A helical minibinder against Penicillium translationally-controlled tumor protein

The surface covered by this binder, on the translationally-controlled tumor protein homolog of Penicillium, ran from loops bearing exposed leucine and methionine side chains to helices where lysines bordered nonpolar patches. Such lysines can pair with acids through their charged tips or support hydrophobic groups along their hydrocarbon stems.

The target sequence was: MIIYEDIISGDEILSDTFDIKPAADCPILWETDCRKYLKRANEDFELEGANPSAEGGDEEGGEGEAVMVHDIEDQFRLVWLKTEEGLKPSKDSFKAHLKSYLKKVMKKLEENGAPTETIDEFKKGAPAAMKKIIANYDNYDVMMGQSMDGDAMHVLIDFREDGVTPYATVWKHGFRATKV

The starting binder, 68 residues forming two helices joined by a loop, was: QRRSRRRRRRRRRSERLRERERLEMLRKYLEKLEAKAEEDAKAAKKSGDGGAWATDEAFLRFIERFFQ

This is the structural model for those sequences.
């Protein structure tokens, strides 16, 4: 099993249990389909607590309501980057992040002694990848890793052309692979 | 089954505390990011002199220079 950790934050973001494929038009962007499912708030608890709720033991209201989650979100405890009102960062705010992020990825590749071919792949592919992301930004929802490090990767969520299958877009060079 | 209810209440309270912390961190990050975006827009306007066009051109020039 391979865990893909954010090269900047160290957060676990993805694993090879997902069907990861390079984007056809931008191979330095990786894509994977996600699955959505209902999750109750208490599913992370030990089982013995699951039950007396039928007697109205829920004193503070609303607790235990099921919510739809993405499998990548649930497995890696990713955090939605949106306001209390549900708004994501503006396009200009996201450009500012992306500019800073790509500089940091480049610096990390160099500091870690990445092969010249890997660095060249990132350099050659990054302009097209940035253009694609910016052109499609209105369609994305955005997540962060568990540590909520604003300098690290933002995971982009959109739907396939069928309108129902969510998929994540991430940066190939933003990961360190760890075999577990 | 009183122990189960107490453990559920403690975990629910802990989850609410983490949620409040998460929202505060997001608010701080978004404020910082918006301020950075305003700085970038001002810089692009001075160099490119064209508002939204200048911002996109400054972003593209960053890409070109970064990957020289």
């Amino acid at each position: 099993m391979i865990i893909y950790e954010d090269i900047i934050s160290g957060d676990e973001i993805l694993s090879d249990t997902f069907d990861i494929k390079p984007a056809a038009d931008c191979p330095i962007l990786w894509e994977t389909d996600c699955r959505k499912y209902l999750k109750r708030a208490n599913e992370d608890f030990e089982l013995e607590g699951a039950n007396p709720s039928a007697e109205g033991g829920d004193e503070e209201g609303g607790e235990g309501e099921a919510v739809m989650v993405h499998d990548i979100e649930d497995q890696f405890r990713l955090v939605w980057l949106k306001t209390e009102e549900g708004l994501k960062p503006s396009k200009d705010s996201f450009k500012a992040h992306l500019k800073s992020y790509l500089k940091k990825v480049m610096k990390k590749l160099e500091e870690n002694g990445a092969p010249t071919e890997t660095i060249d792949e990132f350099k050659k592919g990054a302009p097209a990848a940035m253009k694609k992301i910016i052109a499609n930004y209105d369609n994305y929802d955005v997540m962060m890793g568990q540590s909520m490090d604003g300098d690290a990767m933002h995971v982009l969520i959109d739907f396939r052309e069928d309108g129902v299958t969510p998929y994540a877009t991430v940066w190939k060079h933003g990961f360190r692979a760890t075999k577990v | 089954q009183r122990r189960s209810r107490r453990r559920r209440r403690r975990r629910r309270r802990s989850e609410r505390l983490r949620e409040r912390e998460r929202l505060e961190m997001l608010r701080k990050y978004l404020e910082k990011l918006e301020a950075k975006a305003e700085e970038d827009a001002k810089a692009a306007k001075k160099s490119g002199d064209g508002g939204a066009w200048a911002t996109d051109e400054a972003f593209l020039r960053f890409i070109e220079r970064f990957f020289q």

All structures and binding outcomes here were computed predictions, with no measurements behind them. A script chose the mutations, and each variant was built on and compared with the current lead, initially the starting design.

The first variant combined R7Y, at a first-helix position with no lasting contact, and F67W, where the second helix lay against target F122, K123 and A126. Predicted binding stayed level. Y7 reached target E48, and W67 added target L102, M106 and P127, but the extra contact brought no evident benefit.

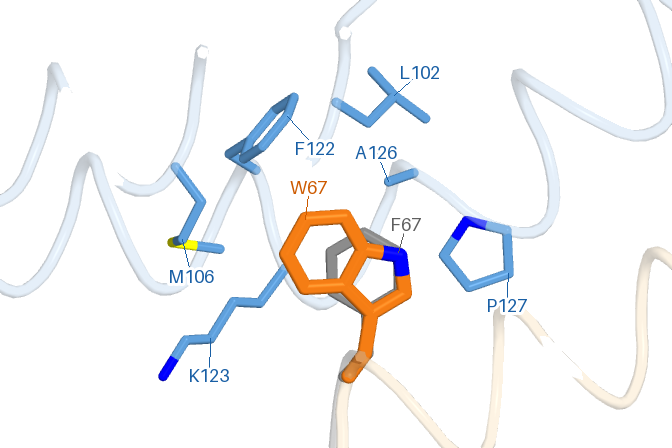
F67W, with the old side chain in gray, the new one in orange, and target L102, M106, F122, K123, A126 and P127 in blue. Each close-up shows one of several predicted models, with close polar atoms joined by dashes; only those that persist from model to model count as bonds in the text.

R8F and L30E changed a free arginine and a first-helix leucine that rested on target L81 and P89. The computed verdict was neutral. The binder shifted, F8 met target N42, and E30 gave up L81 while hydrogen bonding to target S93 and the S90 backbone. Polar gains may have offset lost packing.

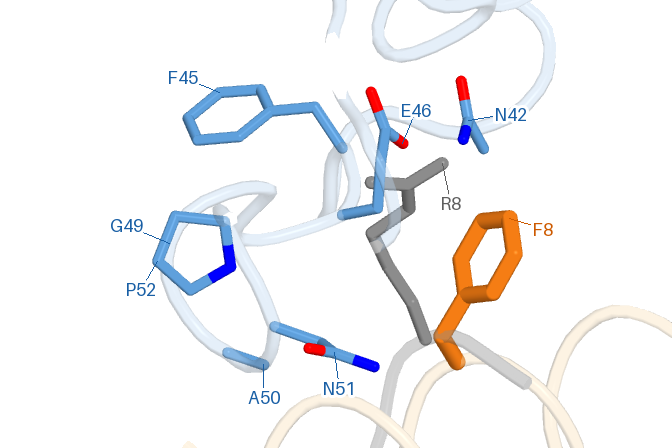
R8F near target N42, F45, E46 and P52.

R5F replaced an arginine early in the first helix that had no steady partner. Following this mutation, the binder was expected to bind about as strongly as before. The phenylalanine found no partner either, suggesting that the position lay outside the interface.

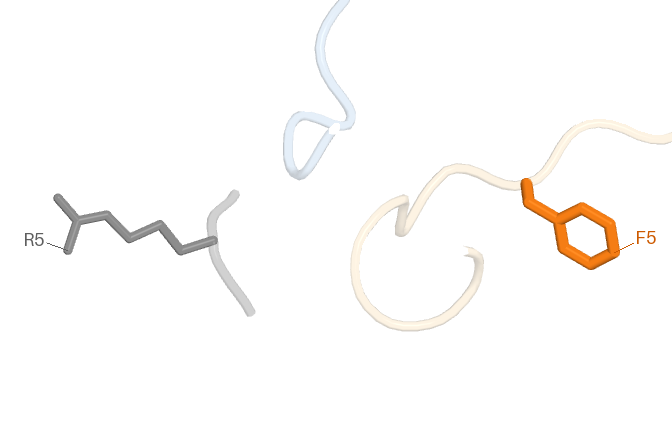
R5F, with the old binder overlaid on the new pose and no target residue near enough to draw.

D40S and F62K altered residues that converged on target K99: D40 formed a salt bridge with it from the first helix, while F62 leaned on it and on target K103 from the second. All told, this variant was predicted to bind more weakly. Neither replacement held a contact, so the lost ion pair, the lost aromatic packing or both could have been responsible.

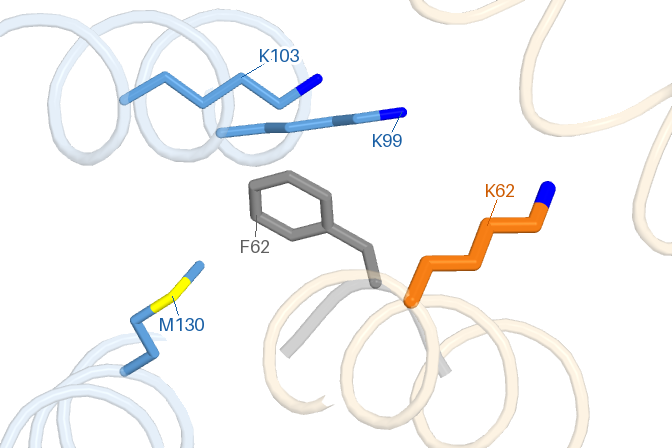
F62K with target K99, K103 and M130.

E34D shortened a first-helix acid that only grazed target S93. Modelled binding held steady. D34 formed a hydrogen bond to that serine, perhaps worth little in competition with water.

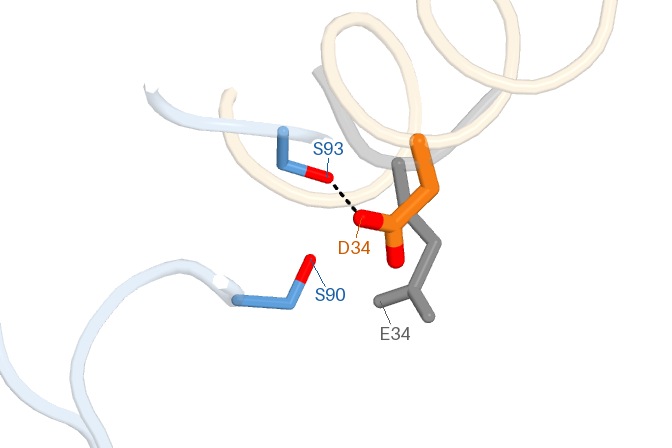
E34D beside target S90 and S93.

R22Y replaced a first-helix arginine that lay along target V79 and M148 and hydrogen bonded to the backbone of target W80. The predicted verdict was strongly unfavorable. No reliable arrangement of the complex emerged, leaving no new contacts to interpret. A rigid ring may have fitted poorly where a flexible chain had been.

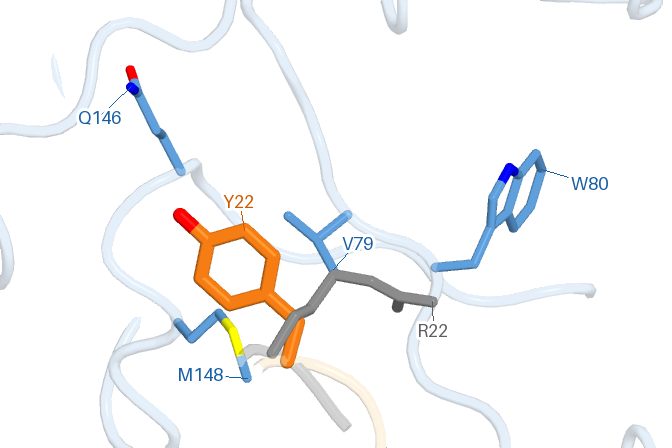
R22Y with target V79, W80, Q146 and M148.

R5E, at a noncontacting position, came with Y29R in the first helix. Y29 had nestled among target L81, M144, G150 and H154, hydrogen bonding to H154 and the G150 backbone. Following these mutations, the binder was predicted to bind far more weakly, and it could not be placed with confidence. Loss of the tyrosine, which combined ring packing with a polar hydroxyl, was the likelier cause, although it was not tested alone.

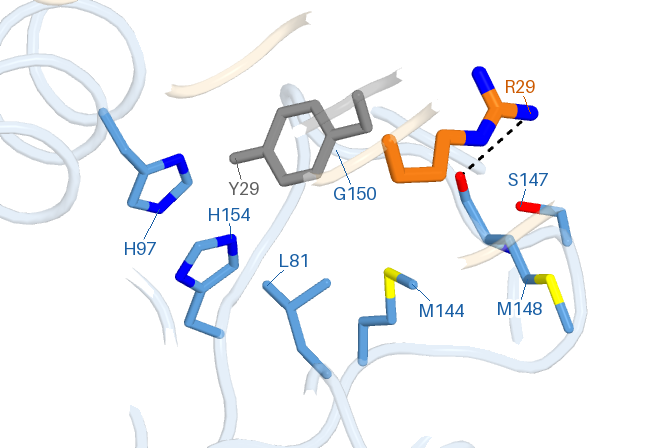
Y29R among target L81, H97, M144, G150 and H154.

A41K lengthened an unengaged residue late in the first helix, and F62W enlarged the ring resting on target K99 and K103. Overall, the variant was computed to bind more strongly, and it became the current lead. K41 formed a salt bridge with target D92, while W62 retained only K99. Binder W53 also settled against target D92 and K95, and binder L33 reached target P89. The ion pair and added packing plausibly helped, but neither mutation could be credited separately.

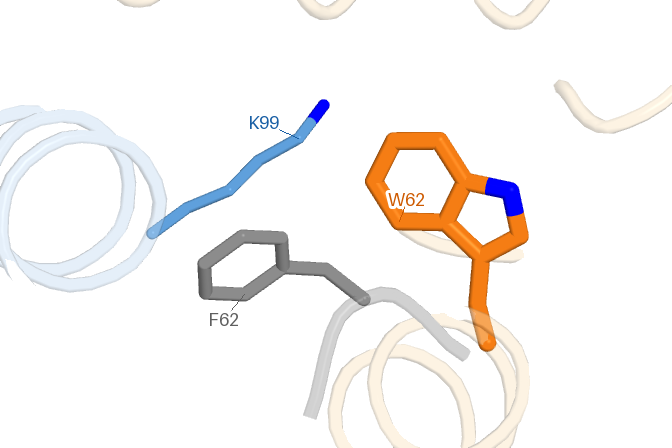
F62W beside target K99, with the old binder overlaid on the new pose.

On this background, R22L changed the arginine touching target V79 and M148, and L60Y changed a second-helix leucine touching target M130 and K131. Predicted binding dropped. L22 kept both partners, whereas Y60 traded M130 for target I134, and binder L33 and W53 lost target P89 and D92, respectively. The bulky tyrosine may have disturbed the seating of the helices, though R22L could have contributed.

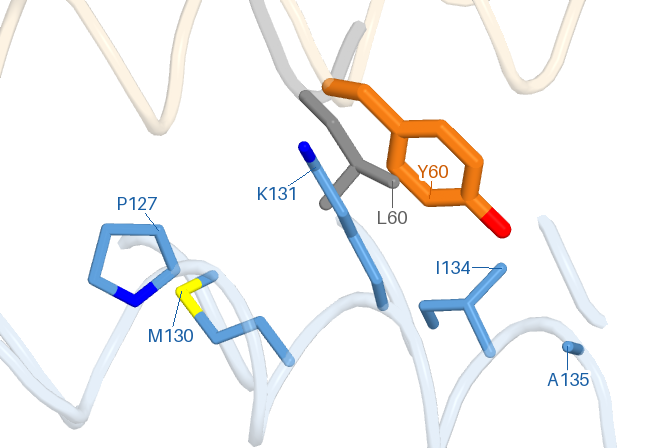
L60Y with target P127, M130, K131, I134 and A135.

R22I revisited that arginine, accompanied by L30F at the leucine on target L81 and P89. The modelled verdict was neutral, and neither mutation was kept. I22 touched only target M148, while F30 extended to target K82, T83 and K88. Arginine therefore seemed dispensable at position 22, unless the wider packing of F30 masked a cost.

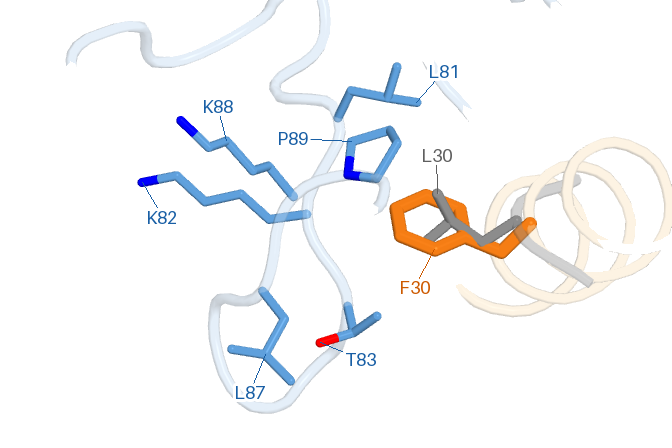
L30F with target L81, K82, T83, L87, K88 and P89.

R8L replaced an arginine that in the current lead paired with target E59, and W53F shrank the loop residue covering target D92, K95 and A96. After these changes, the binder was expected to bind more weakly. It shifted position, L8 had no stable contact, and F53 moved to target K99. Losing either the salt bridge or the broad indole surface could have explained the decline.

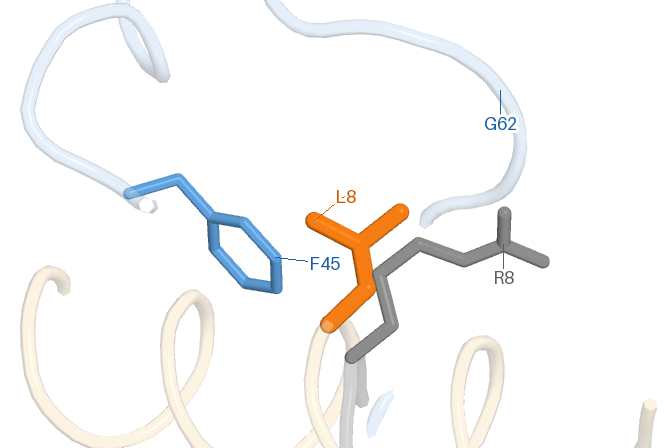
R8L near target F45 and G62, with the old binder overlaid on the new pose.

D40M replaced an aspartate that by now only brushed target A96 and K99. All told, this variant was predicted to bind more strongly and became the current lead. M40 packed against both residues, probably because its flexible, nonpolar chain suited the alanine methyl and lysine stem. The short serine tried earlier had engaged neither.

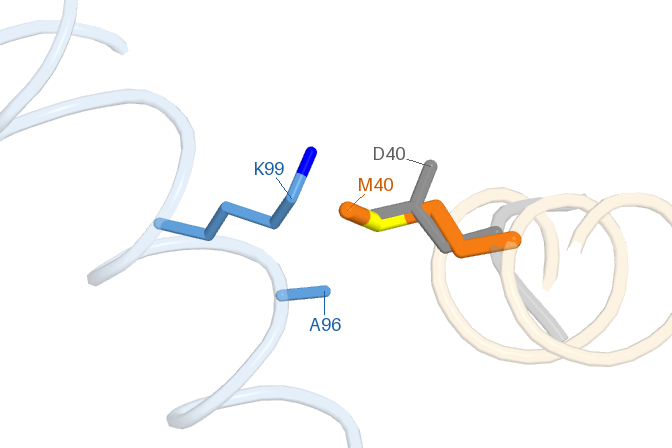
D40M beside target A96 and K99.

R16I altered a first-helix arginine that skimmed target E60, and F66L altered a second-helix ring lying on target K99. Computed binding was essentially unchanged. I16 made no lasting contact, while L66 still met K99, suggesting that an aliphatic group could serve there.

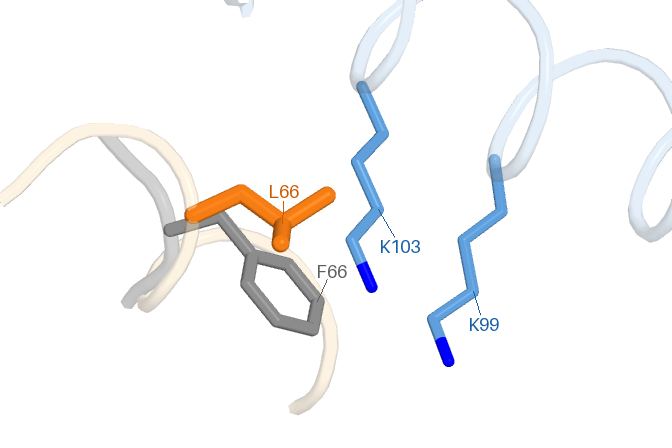
F66L with target K99 and K103.

Q1K changed the binder's first residue, marginally in contact with target A54, while R12Q changed a first-helix arginine resting on target E60. The predicted verdict was neutral. K1 had no steady partner and Q12 only grazed target E63, consistent with these positions contributing little.

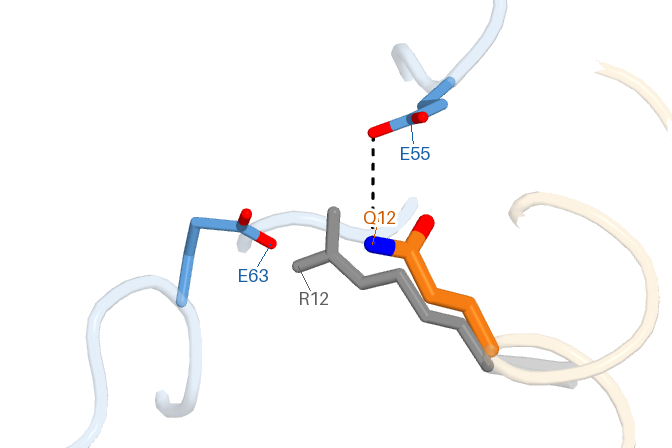
R12Q near target E55 and E63, with the old binder overlaid on the new pose.

K36L replaced a first-helix lysine hydrogen bonded to target S100, and L60V trimmed the leucine on target M130 and K131. Following this pair, the binder was modelled to bind more strongly, and both mutations entered the current lead. In a shifted pose, L36 lay against target A96 and V60 added target P127 to its partners. Better nonpolar coverage of A96 or a closer fit of the smaller valine might have accounted for the gain.

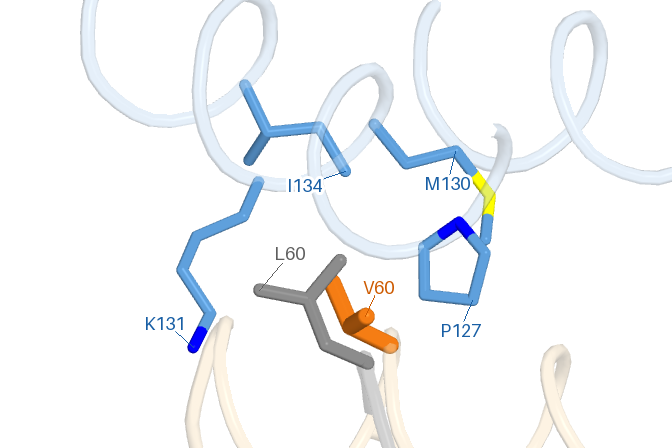
L60V with target P127, M130, K131 and I134.

L23R changed a first-helix leucine against target E84, and I63A cut back a second-helix isoleucine spanning target K99 and M130. Taken together, the mutations were predicted to weaken binding greatly. R23 gained a salt bridge with E84, but A63 traded K99 for target P127, and binder W53 left target D92 and K95. Removing the isoleucine's bulk may have unsettled the surrounding interface, although its effect was not isolated.

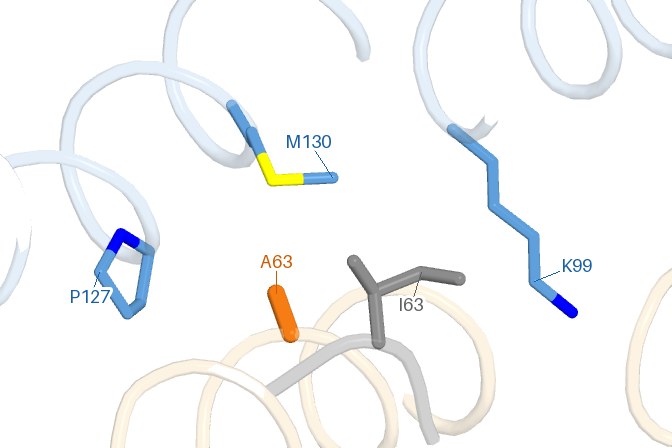
I63A with target K99, P127 and M130.

R8L and R9K changed neighboring arginines, the former now lying on target L47 and the latter without a regular partner. Predicted binding stayed level, and the current lead was retained. L8 scarcely reached target E63, and K9 remained free. This tolerance of R8L, though on a different background, pointed to W53F as the likelier liability in the earlier pairing.

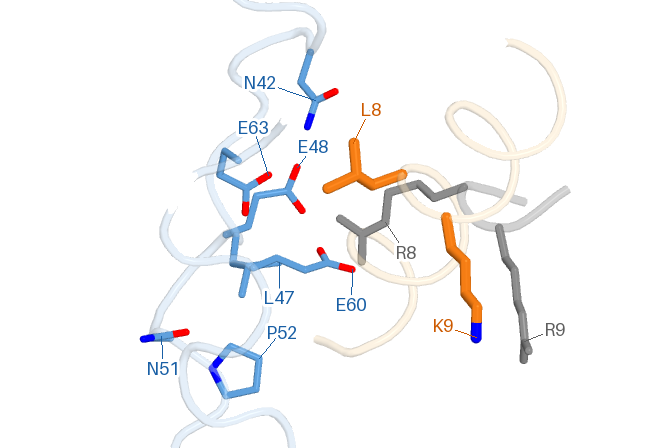
R8L and R9K near target N42, L47, E48, E60 and E63.

The best design overall carried K36L, D40M, A41K, L60V and F62W. Its interface was confidently modelled, and its predicted binding was far better than that of the starting design.

Its sequence was: QRRSRRRRRRRRRSERLRERERLEMLRKYLEKLEALAEEMKKAAKKSGDGGAWATDEAFVRWIERFFQ

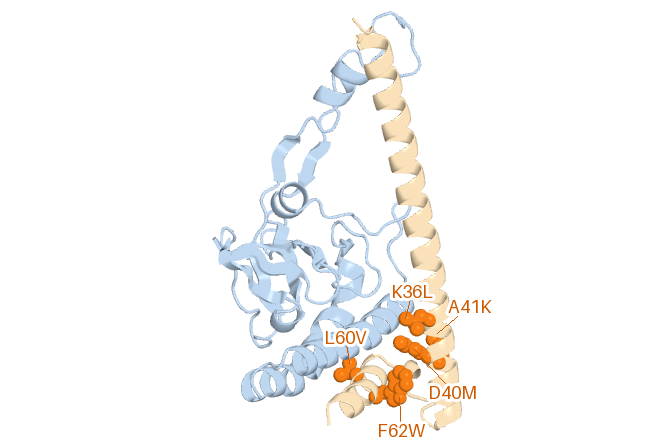
The final complex, with the target in pale blue, the binder in pale orange and side chains that differ from the start as orange spheres.

Along the binder's first helix, the predictions favored keeping tyrosine at 29 against target L81, M144, G150 and H154, amid nonpolar residues at 25, 26, 30 and 33. They favored methionine at 40 over target A96 and K99, the only gain traced to a single mutation. Leucine at 36 beside target A96 and lysine at 41 opposite target D92 each belonged to a favorable pair.

In the loop and second helix, the favored pattern was tryptophan at 53, compact valine at 60, an aromatic ring at 62 and isoleucine at 63, with phenylalanines retained at 59 and 67. Tyrosine at 22 was disfavored outright, while arginine at 29, tyrosine at 60, smaller residues at 53 or 63, and serine at 40 with lysine at 62 were suspect on the evidence of paired mutations. Changes near the binder's amino terminus offered little. Above all, the predictions favored well-sized nonpolar side chains laid across the target's hydrophobic patches and lysine stems.